The target is a YgjP-like metallopeptidase domain-containing protein from the PVC group.

Target sequence: MDSLEPQVGVGHRDGDVVYFLGRACRLSVTHSVWKRVRLEADVLHVSLAHDTDSQRVRRLVDEWFVRQAREALPHCFAEAVARHGWRLRHARVPLVLRAPGQPCGLRLTVRPMRSRWGSCSMDGHVTLSAELVRLPQRLVEYVAVHELCHLVHHNHSAAFYFQVATCLPDWRQRRAELRAVAHSQARDKT

Starting minibinder sequence: NMSREEREKAALIEAIMEVTREIEPELSEEDMAQLREFLKGASKEQLEFLLAAHRRVLAKQEAQ

The predicted pose of the binder on its target:
């Protein structure tokens, strides 16, 4: 299925490096009968049936990362909730993921977006950028905690950051790392 | 005097408490009490999800 979204960013070539949960993976681009993307050890194998134009490779890799994000990021988020949710008192909603047949709790959406790493509605709907799947889990955890704290304090006030620090005392270091990673990955968010 | 569901939830809560202590052995008794009260507000199915998540955290920590 062709993407209706415009191509963005630099195309991908054989030997390029991409990151999966902070781990460096080298692209291995080959011709094949079928389109396929597969991560094996530290090599992301990309095959195309026709041409290996760098923009087509980039699109196929990006689509693969969105699929990985939809699988991995819910686990990362659930783990952040498990580790930190009980520390956040007076949240507007129960800080547990919704279960089938249980209407109360957090909802999670993972989708492509480039303007921010995450967002949170007042009713407990958390959205995470699929791009987070490229980052080390400790930075994904920071983004998750940051969004959970909005369910206690909606503003970036001193009280908000106090709650972030309650969960992650090293939050300033994590925020600095996130900004540095965004710069190195050509993200314009400093 | 507890119902079956109440006993099952209590067992899930104790399992989560146990895994949490393994993840963070330095938590105070006050912290553990706060965690317990938090867990009492969750449904059985939510506790099952939480336990699975806690076990994944522990497994990742031990793999280091």
């Amino acid at each position: 299925m062709d993407s209706l979204e415009p191509q963005v960013g630099v195309g991908h070539r054989d030997g390029d490096v991409v990151y999966f949960l902070g781990r460096a993976c080298r692209l291995s681009v080959t011709h094949s009968v079928w389109k396929r993307v597969r991560l094996e050890a530290d090599v992301l194998h990309v095959s195309l049936a026709h041409d290996t134009d760098s923009q087509r490779v980039r699109r196929l890799v990006d689509e693969w990362f969105v699929r990985q994000a939809r699988e991995a990021l819910p686990h990362c988020f659930a783990e952040a909730v498990a580790r930190h949710g009980w520390r956040l008192r007076h949240a507007r909603v129960p800080l547990v993921l919704r279960a089938p047949g249980q209407p109360c709790g957090l909802r999670l959406t993972v989708r492509p977006m480039r303007s921010r790493w995450g967002s949170c509605s007042m009713d407990g709907h958390v959205t995470l950028s699929a791009e987070l799947v490229r980052l080390p889990q400790r930075l994904v955890e920071y983004v998750a905690v940051h969004e959970l704290c909005h369910l206690v304090h909606h503003n970036h006030s001193a009280a908000f950051y106090f709650q972030v620090a309650t969960c992650l005392p090293d939050w300033r270091q994590r925020r600095a790392e996130l900004r540095a990673v965004a710069h190195s990955q050509a993200r314009d968010k400093t | 005097n507890m119902s079956r569901e109440e006993r099952e939830k209590a067992a899930l809560i104790e399992a989560i408490m146990e895994v949490t202590r393994e993840i963070e052995p330095e938590l105070s008794e006050e912290d553990m009490a706060q965690l317990r009260e938090f867990l009492k507000g969750a449904s059985k199915e939510q506790l099952e999800f939480l336990l699975a998540a806690h076990r994944r955290v522990l497994a990742k920590q031990e793999a280091q």

All structures and binding outcomes described here are computed predictions, not measurements.

The first design puts isoleucine in place of binder Val57, which rests against target Glu79 and Arg83 from helix 3. It outperforms the starting sequence in silico and becomes the reference, the best design so far, on which further changes are made. Ile57 keeps the same partners, and its extra carbon may improve the fit, although binder His54 loses a hydrogen bond to the target's Ala82 backbone.

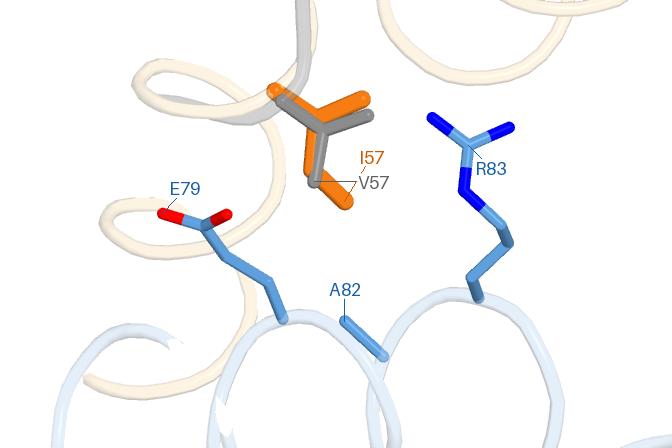
Isoleucine (orange) in place of Val57 (gray), with target Glu79, Ala82 and Arg83 (blue). The close-ups each come from a single predicted structure, whose polar contacts are dashed; the text goes by what most predictions agree on, which may be fewer bonds.

Next comes arginine in place of Lys60, which forms a salt bridge with target Glu79 and a hydrogen bond with Gln137. The result is a predicted loss. Arginine retains both interactions, so the contacts do not explain it.

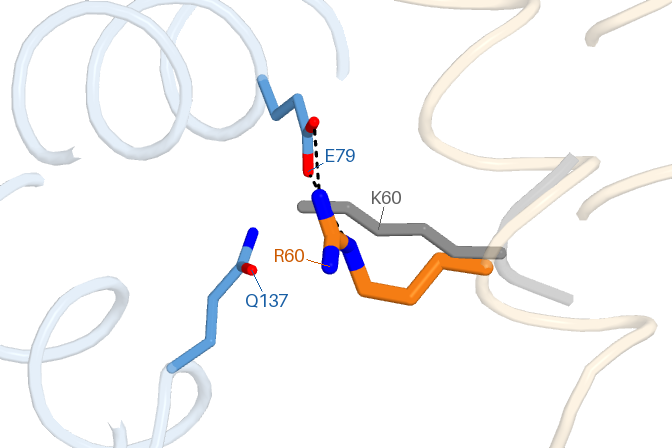
Arginine in place of Lys60, with target Glu79 and Gln137.

The third design has glutamate in place of Gln34, leucine in place of Phe38 and glutamine in place of Arg56. In helix 2, Gln34 hydrogen-bonds to the target's Trp86 backbone and Phe38 covers Gly85, Trp86, Leu95 and Val96; Arg56 pairs with target Glu79. A large predicted loss follows, with no reliable binding mode. Reduced nonpolar contact and the missing salt bridge could both contribute.

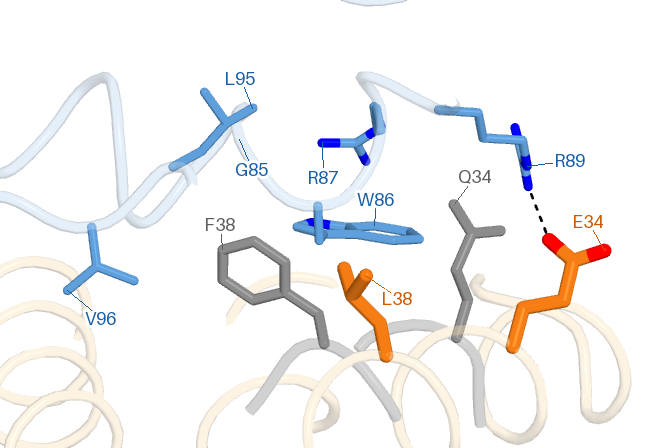
Leucine in place of Phe38 and glutamate in place of Gln34, near target Trp86, Leu95 and Val96.

Glutamate in place of Asp31, which touches target Trp86, is combined with tyrosine in place of Phe38 and valine in place of Ala42, a loop residue without steady contact. This design underperforms in silico. Tyr38 adds a hydrogen bond to the target's Leu95 backbone and Val42 reaches Val96, while binder Glu45 leaves target Ala99. Added contacts evidently do not guarantee a gain.

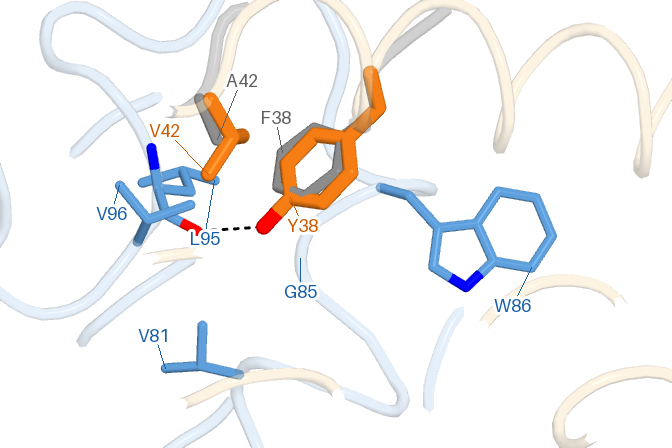
Tyrosine in place of Phe38 and valine in place of Ala42, near target Trp86, Leu95 and Val96.

Another design carries lysine in place of Leu35, glutamate in place of Lys40 and histidine in place of Ser43. Leu35 lies against target Trp86, Lys40 has no steady partner, and loop residue Ser43 grazes target Ala99 and Gln102. A predicted gain makes this the reference. His43 packs against and hydrogen-bonds to Gln102, a plausible cause that is not tested alone. Lys35 still meets Trp86, and Glu40 remains unengaged.

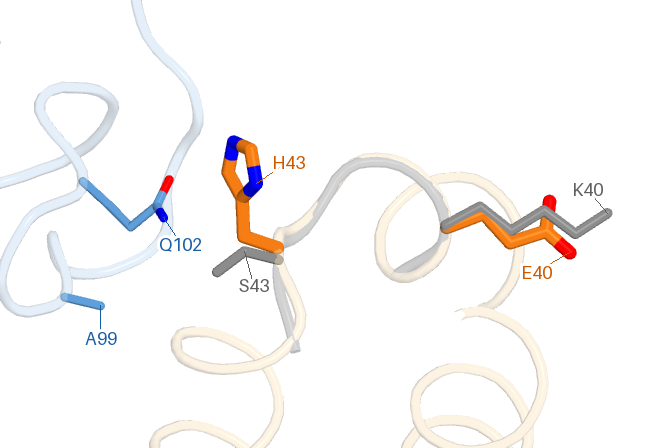
Histidine in place of Ser43 and glutamate in place of Lys40, with target Ala99 and Gln102.

Alanine in place of His54 shortens a helix 3 side chain resting on target Ala82. The design underperforms in silico. Ala54 scarcely reaches Ala82, and the lost packing appears to outweigh contacts gained elsewhere.

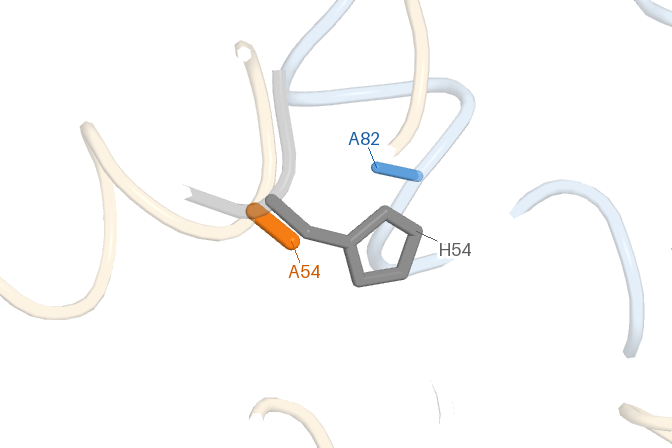
Alanine in place of His54, with target Ala82.

Helix 3 then receives phenylalanine in place of Gln46, arginine in place of Ala53 and asparagine in place of Arg56. Gln46 hydrogen-bonds to the target backbone at Leu97 and Cys104, Ala53 sits against target Ala78 and Glu79, and Arg56 pairs with Glu79. The predicted loss is large. The binder shifts, Asn56 disengages and His43 leaves target Gln102, although Arg53 bridges to Glu79. Phe46 touches Leu97, but its ring cannot replace the amide's hydrogen bonds, which probably contributes.

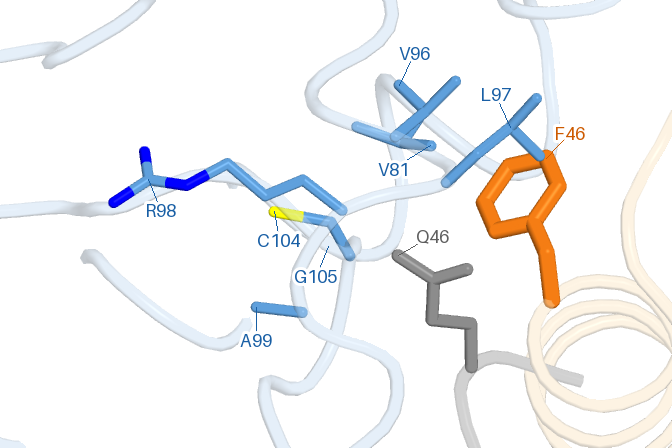
Phenylalanine in place of Gln46, near target Val96, Leu97 and Cys104.

Glutamine in place of Ile23 alters a helix 1 residue that only brushes target Arg83. This design underperforms by a wide margin in silico. Gln23 has no steady target contact, and the binder moves, losing Gln34's packing on target Trp86 and His43's hold on Gln102. Isoleucine may support the binder's own fold.

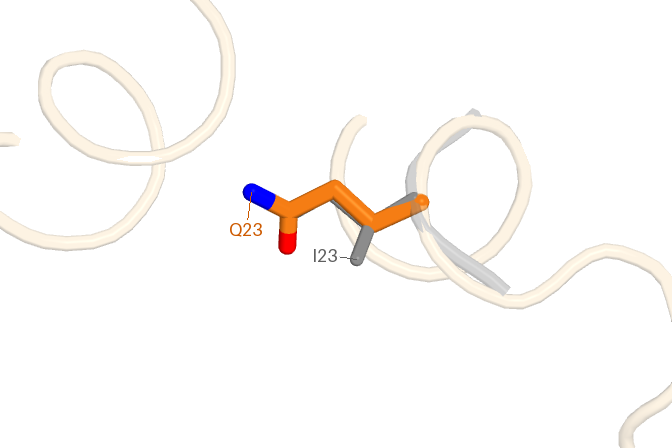
Glutamine in place of Ile23, with the old binder overlaid on the new pose.

The next design has threonine in place of Ile23, glutamate in place of His43 and alanine in place of His54, positions facing target Arg83, Gln102 and Ala82, respectively. It gives a large predicted loss. Glu43 does not engage Gln102, and binder Gln46 loses its bond to target Cys104. The other changes may share the blame, since both positions are sensitive when altered alone.

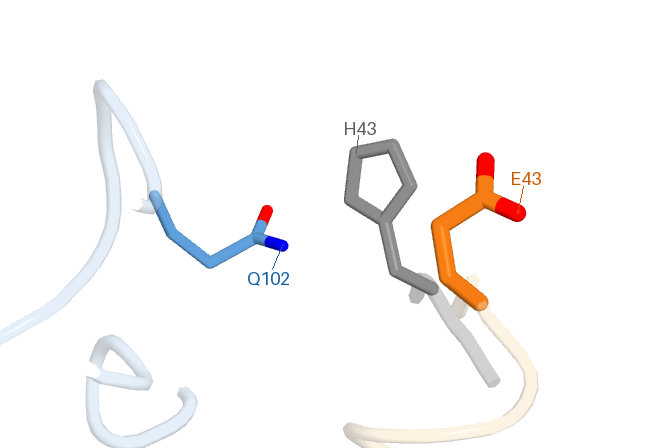
Glutamate in place of His43, with target Gln102.

Tyrosine in place of Phe38 is now joined by isoleucine in place of Phe49 and alanine in place of His54. The old residues touch the target's Trp86 patch, Ala99 and Pro100, and Ala82, respectively. The design outperforms the reference in silico and replaces it. Tyr38 preserves the ring contacts and hydrogen-bonds to the target's Leu95 backbone, while Ile49 meets target Leu97 and Ala99. Because Ala54 alone is unfavorable, the gain probably comes from one or both of the other changes.

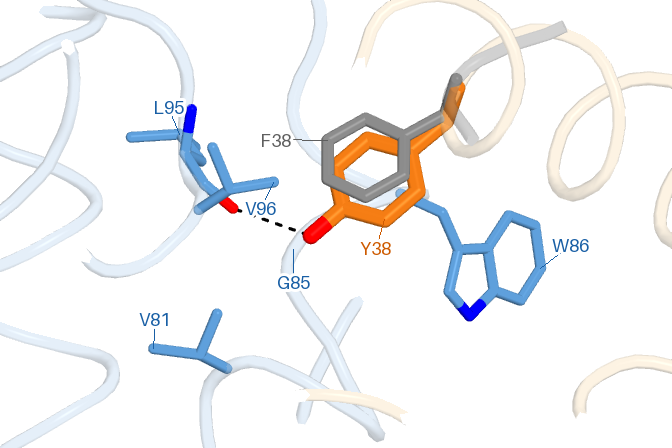
Tyrosine in place of Phe38, near target Gly85, Trp86, Leu95 and Val96.

Glutamate in place of both Lys35 and Tyr38, which contact target Trp86, accompanies alanine in place of Leu50, which contacts target Ala82. There is a large predicted loss, and the binder cannot be placed with confidence. Removing hydrophobic bulk and bringing acids to a largely nonpolar patch are likely causes.

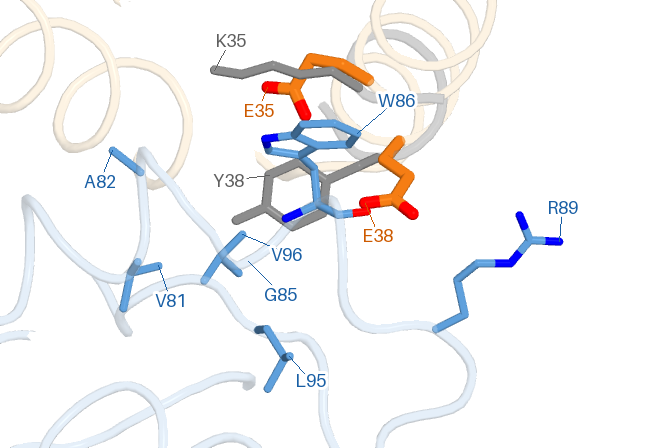
Glutamate in place of Tyr38 and Lys35, overlaid on the earlier pose near target Trp86, Leu95 and Val96.

A further design puts methionine in place of Leu27, tryptophan in place of Glu45 and lysine in place of Ala53. Leu27 touches target Trp86, Glu45 grazes Ala99, and Ala53 faces Ala78 and Glu79. In silico, it underperforms heavily. Trp45 reaches target Val96, Gln102 and Cys104, but binder Tyr38 loses Val96 and His43 loses Gln102. Lys53 forms no salt bridge with Glu79. The larger side chains may crowd established contacts.

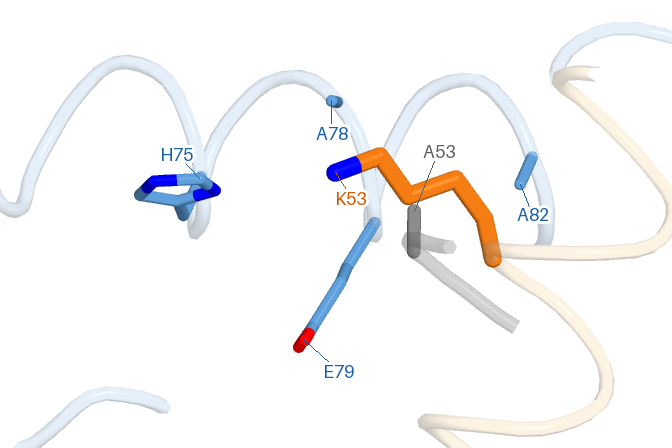
Lysine in place of Ala53, near target Ala78, Glu79 and Ala82.

Phenylalanine in place of both Tyr38 and His43 comes with glutamine in place of Ile49. Tyr38 and His43 hydrogen-bond to target Leu95 and Gln102, and Ile49 lies on target Leu97 and Ala99. The outcome is a predicted loss. Both rings still pack but lack those hydrogen bonds, and a new bond from Gln49 to the target's Arg98 backbone apparently does not compensate.

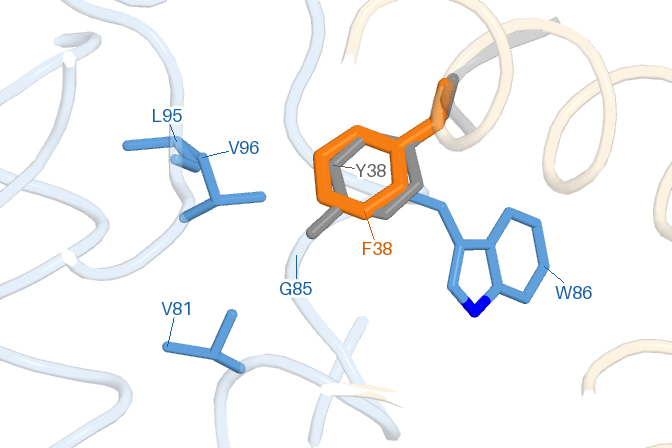
Phenylalanine in place of Tyr38, near target Trp86, Leu95 and Val96.

Serine in place of Ala54 adds a hydroxyl where contact with target Ala82 is marginal. Predicted binding is essentially unchanged, and the reference keeps alanine. Serine is likewise probably too short to engage Ala82.

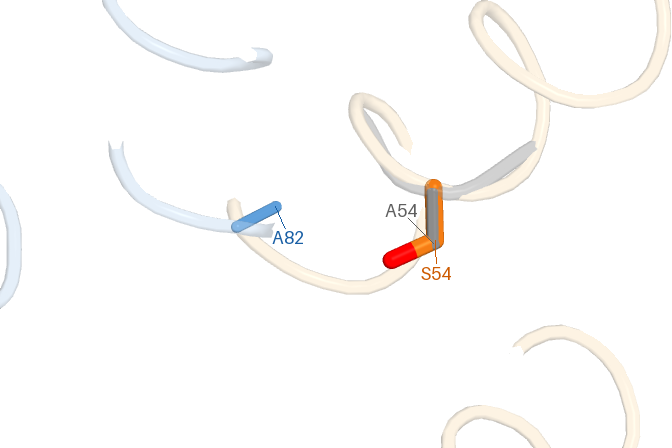
Serine in place of Ala54, with target Ala82.

The following design has methionine in place of Lys35, glutamate in place of Gln46 and lysine in place of Arg56. Their target partners include Trp86, the Leu97 and Cys104 backbone, and Glu79, respectively. It underperforms in silico. Met35 stays on Trp86, but Glu46 loses the backbone bonds, perhaps because it lacks an amide donor. Lys56 hydrogen-bonds to target His75 and gives up the salt bridge. Either loss could matter.

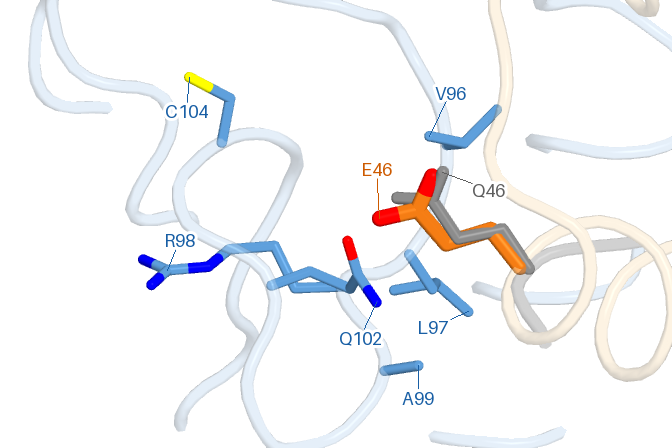
Glutamate in place of Gln46, near target Leu97, Arg98, Gln102 and Cys104.

Tyrosine in place of both Leu27 and Gln34, which flank target Trp86, is tested with lysine in place of Ile57, which rests on target Glu79 and Arg83. A large predicted loss results, with no dependable model of the complex. The rings may crowd Trp86, and Arg83 may repel the lysine.

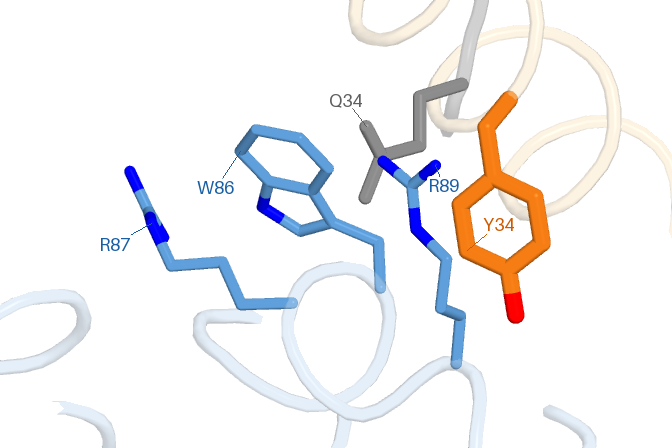
Tyrosine in place of Gln34, with target Trp86, Arg87 and Arg89.

Leucine in place of Tyr38, phenylalanine in place of Ile49 and tryptophan in place of Ile57 alter residues lying against target Trp86, Leu97 and Arg83, respectively. The design underperforms severely in silico, and its placement is uncertain. Both designs containing Leu38 behave this way, suggesting a need for the ring, although neither isolates it and Trp57 may be too bulky.

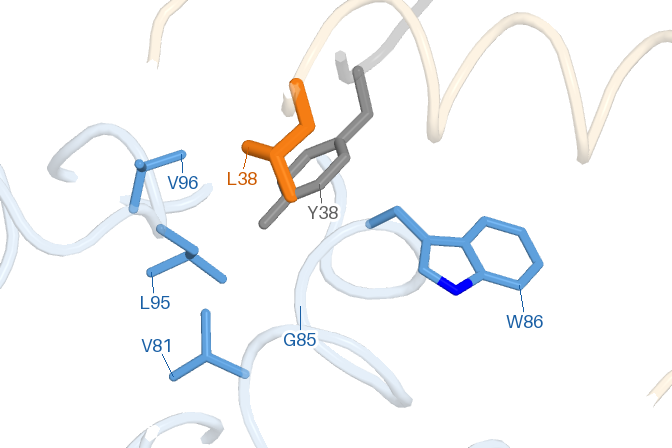
Leucine in place of Tyr38, near target Gly85, Trp86, Leu95 and Val96.

The best design overall is the tenth, a large predicted gain over the start with a confidently modelled interface. It carries Lys35, Tyr38, Glu40, His43, Ile49, Ala54 and Ile57.

Final sequence: NMSREEREKAALIEAIMEVTREIEPELSEEDMAQKREYLEGAHKEQLEILLAAARRILAKQEAQ

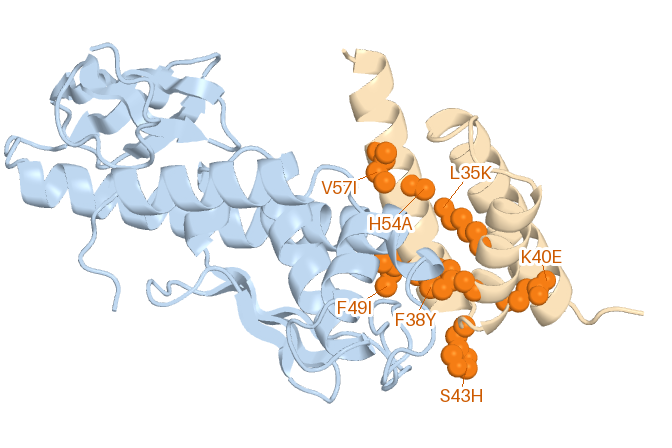
The final complex, with the target pale blue, the binder pale orange and changed side chains as orange spheres.

The predictions favor a binder that surrounds target Trp86 using positions 27, 31, 34, 35 and 38, with an aromatic ring at 38, where tyrosine can also bond to the Leu95 backbone. Along the target loop from Leu97 to Cys104, they favor a glutamine amide at 46, a hydrogen-bonding histidine at 43 and a nonpolar residue at 49. Against the target helix bearing Glu79, the preferred pattern is leucine at 50, small alanine at 53, isoleucine at 57, and salt bridges from Arg56 and Lys60. Binder Glu24 pairs with target Arg87 but is never varied.

Taken singly, glutamine at 23, arginine at 60 and alanine in place of His54 are disfavored, although the best design tolerates the last. Combined changes argue, less directly, against leucine or glutamate at 38, replacement of Gln46, and much bulkier residues at 34, 53 or 57.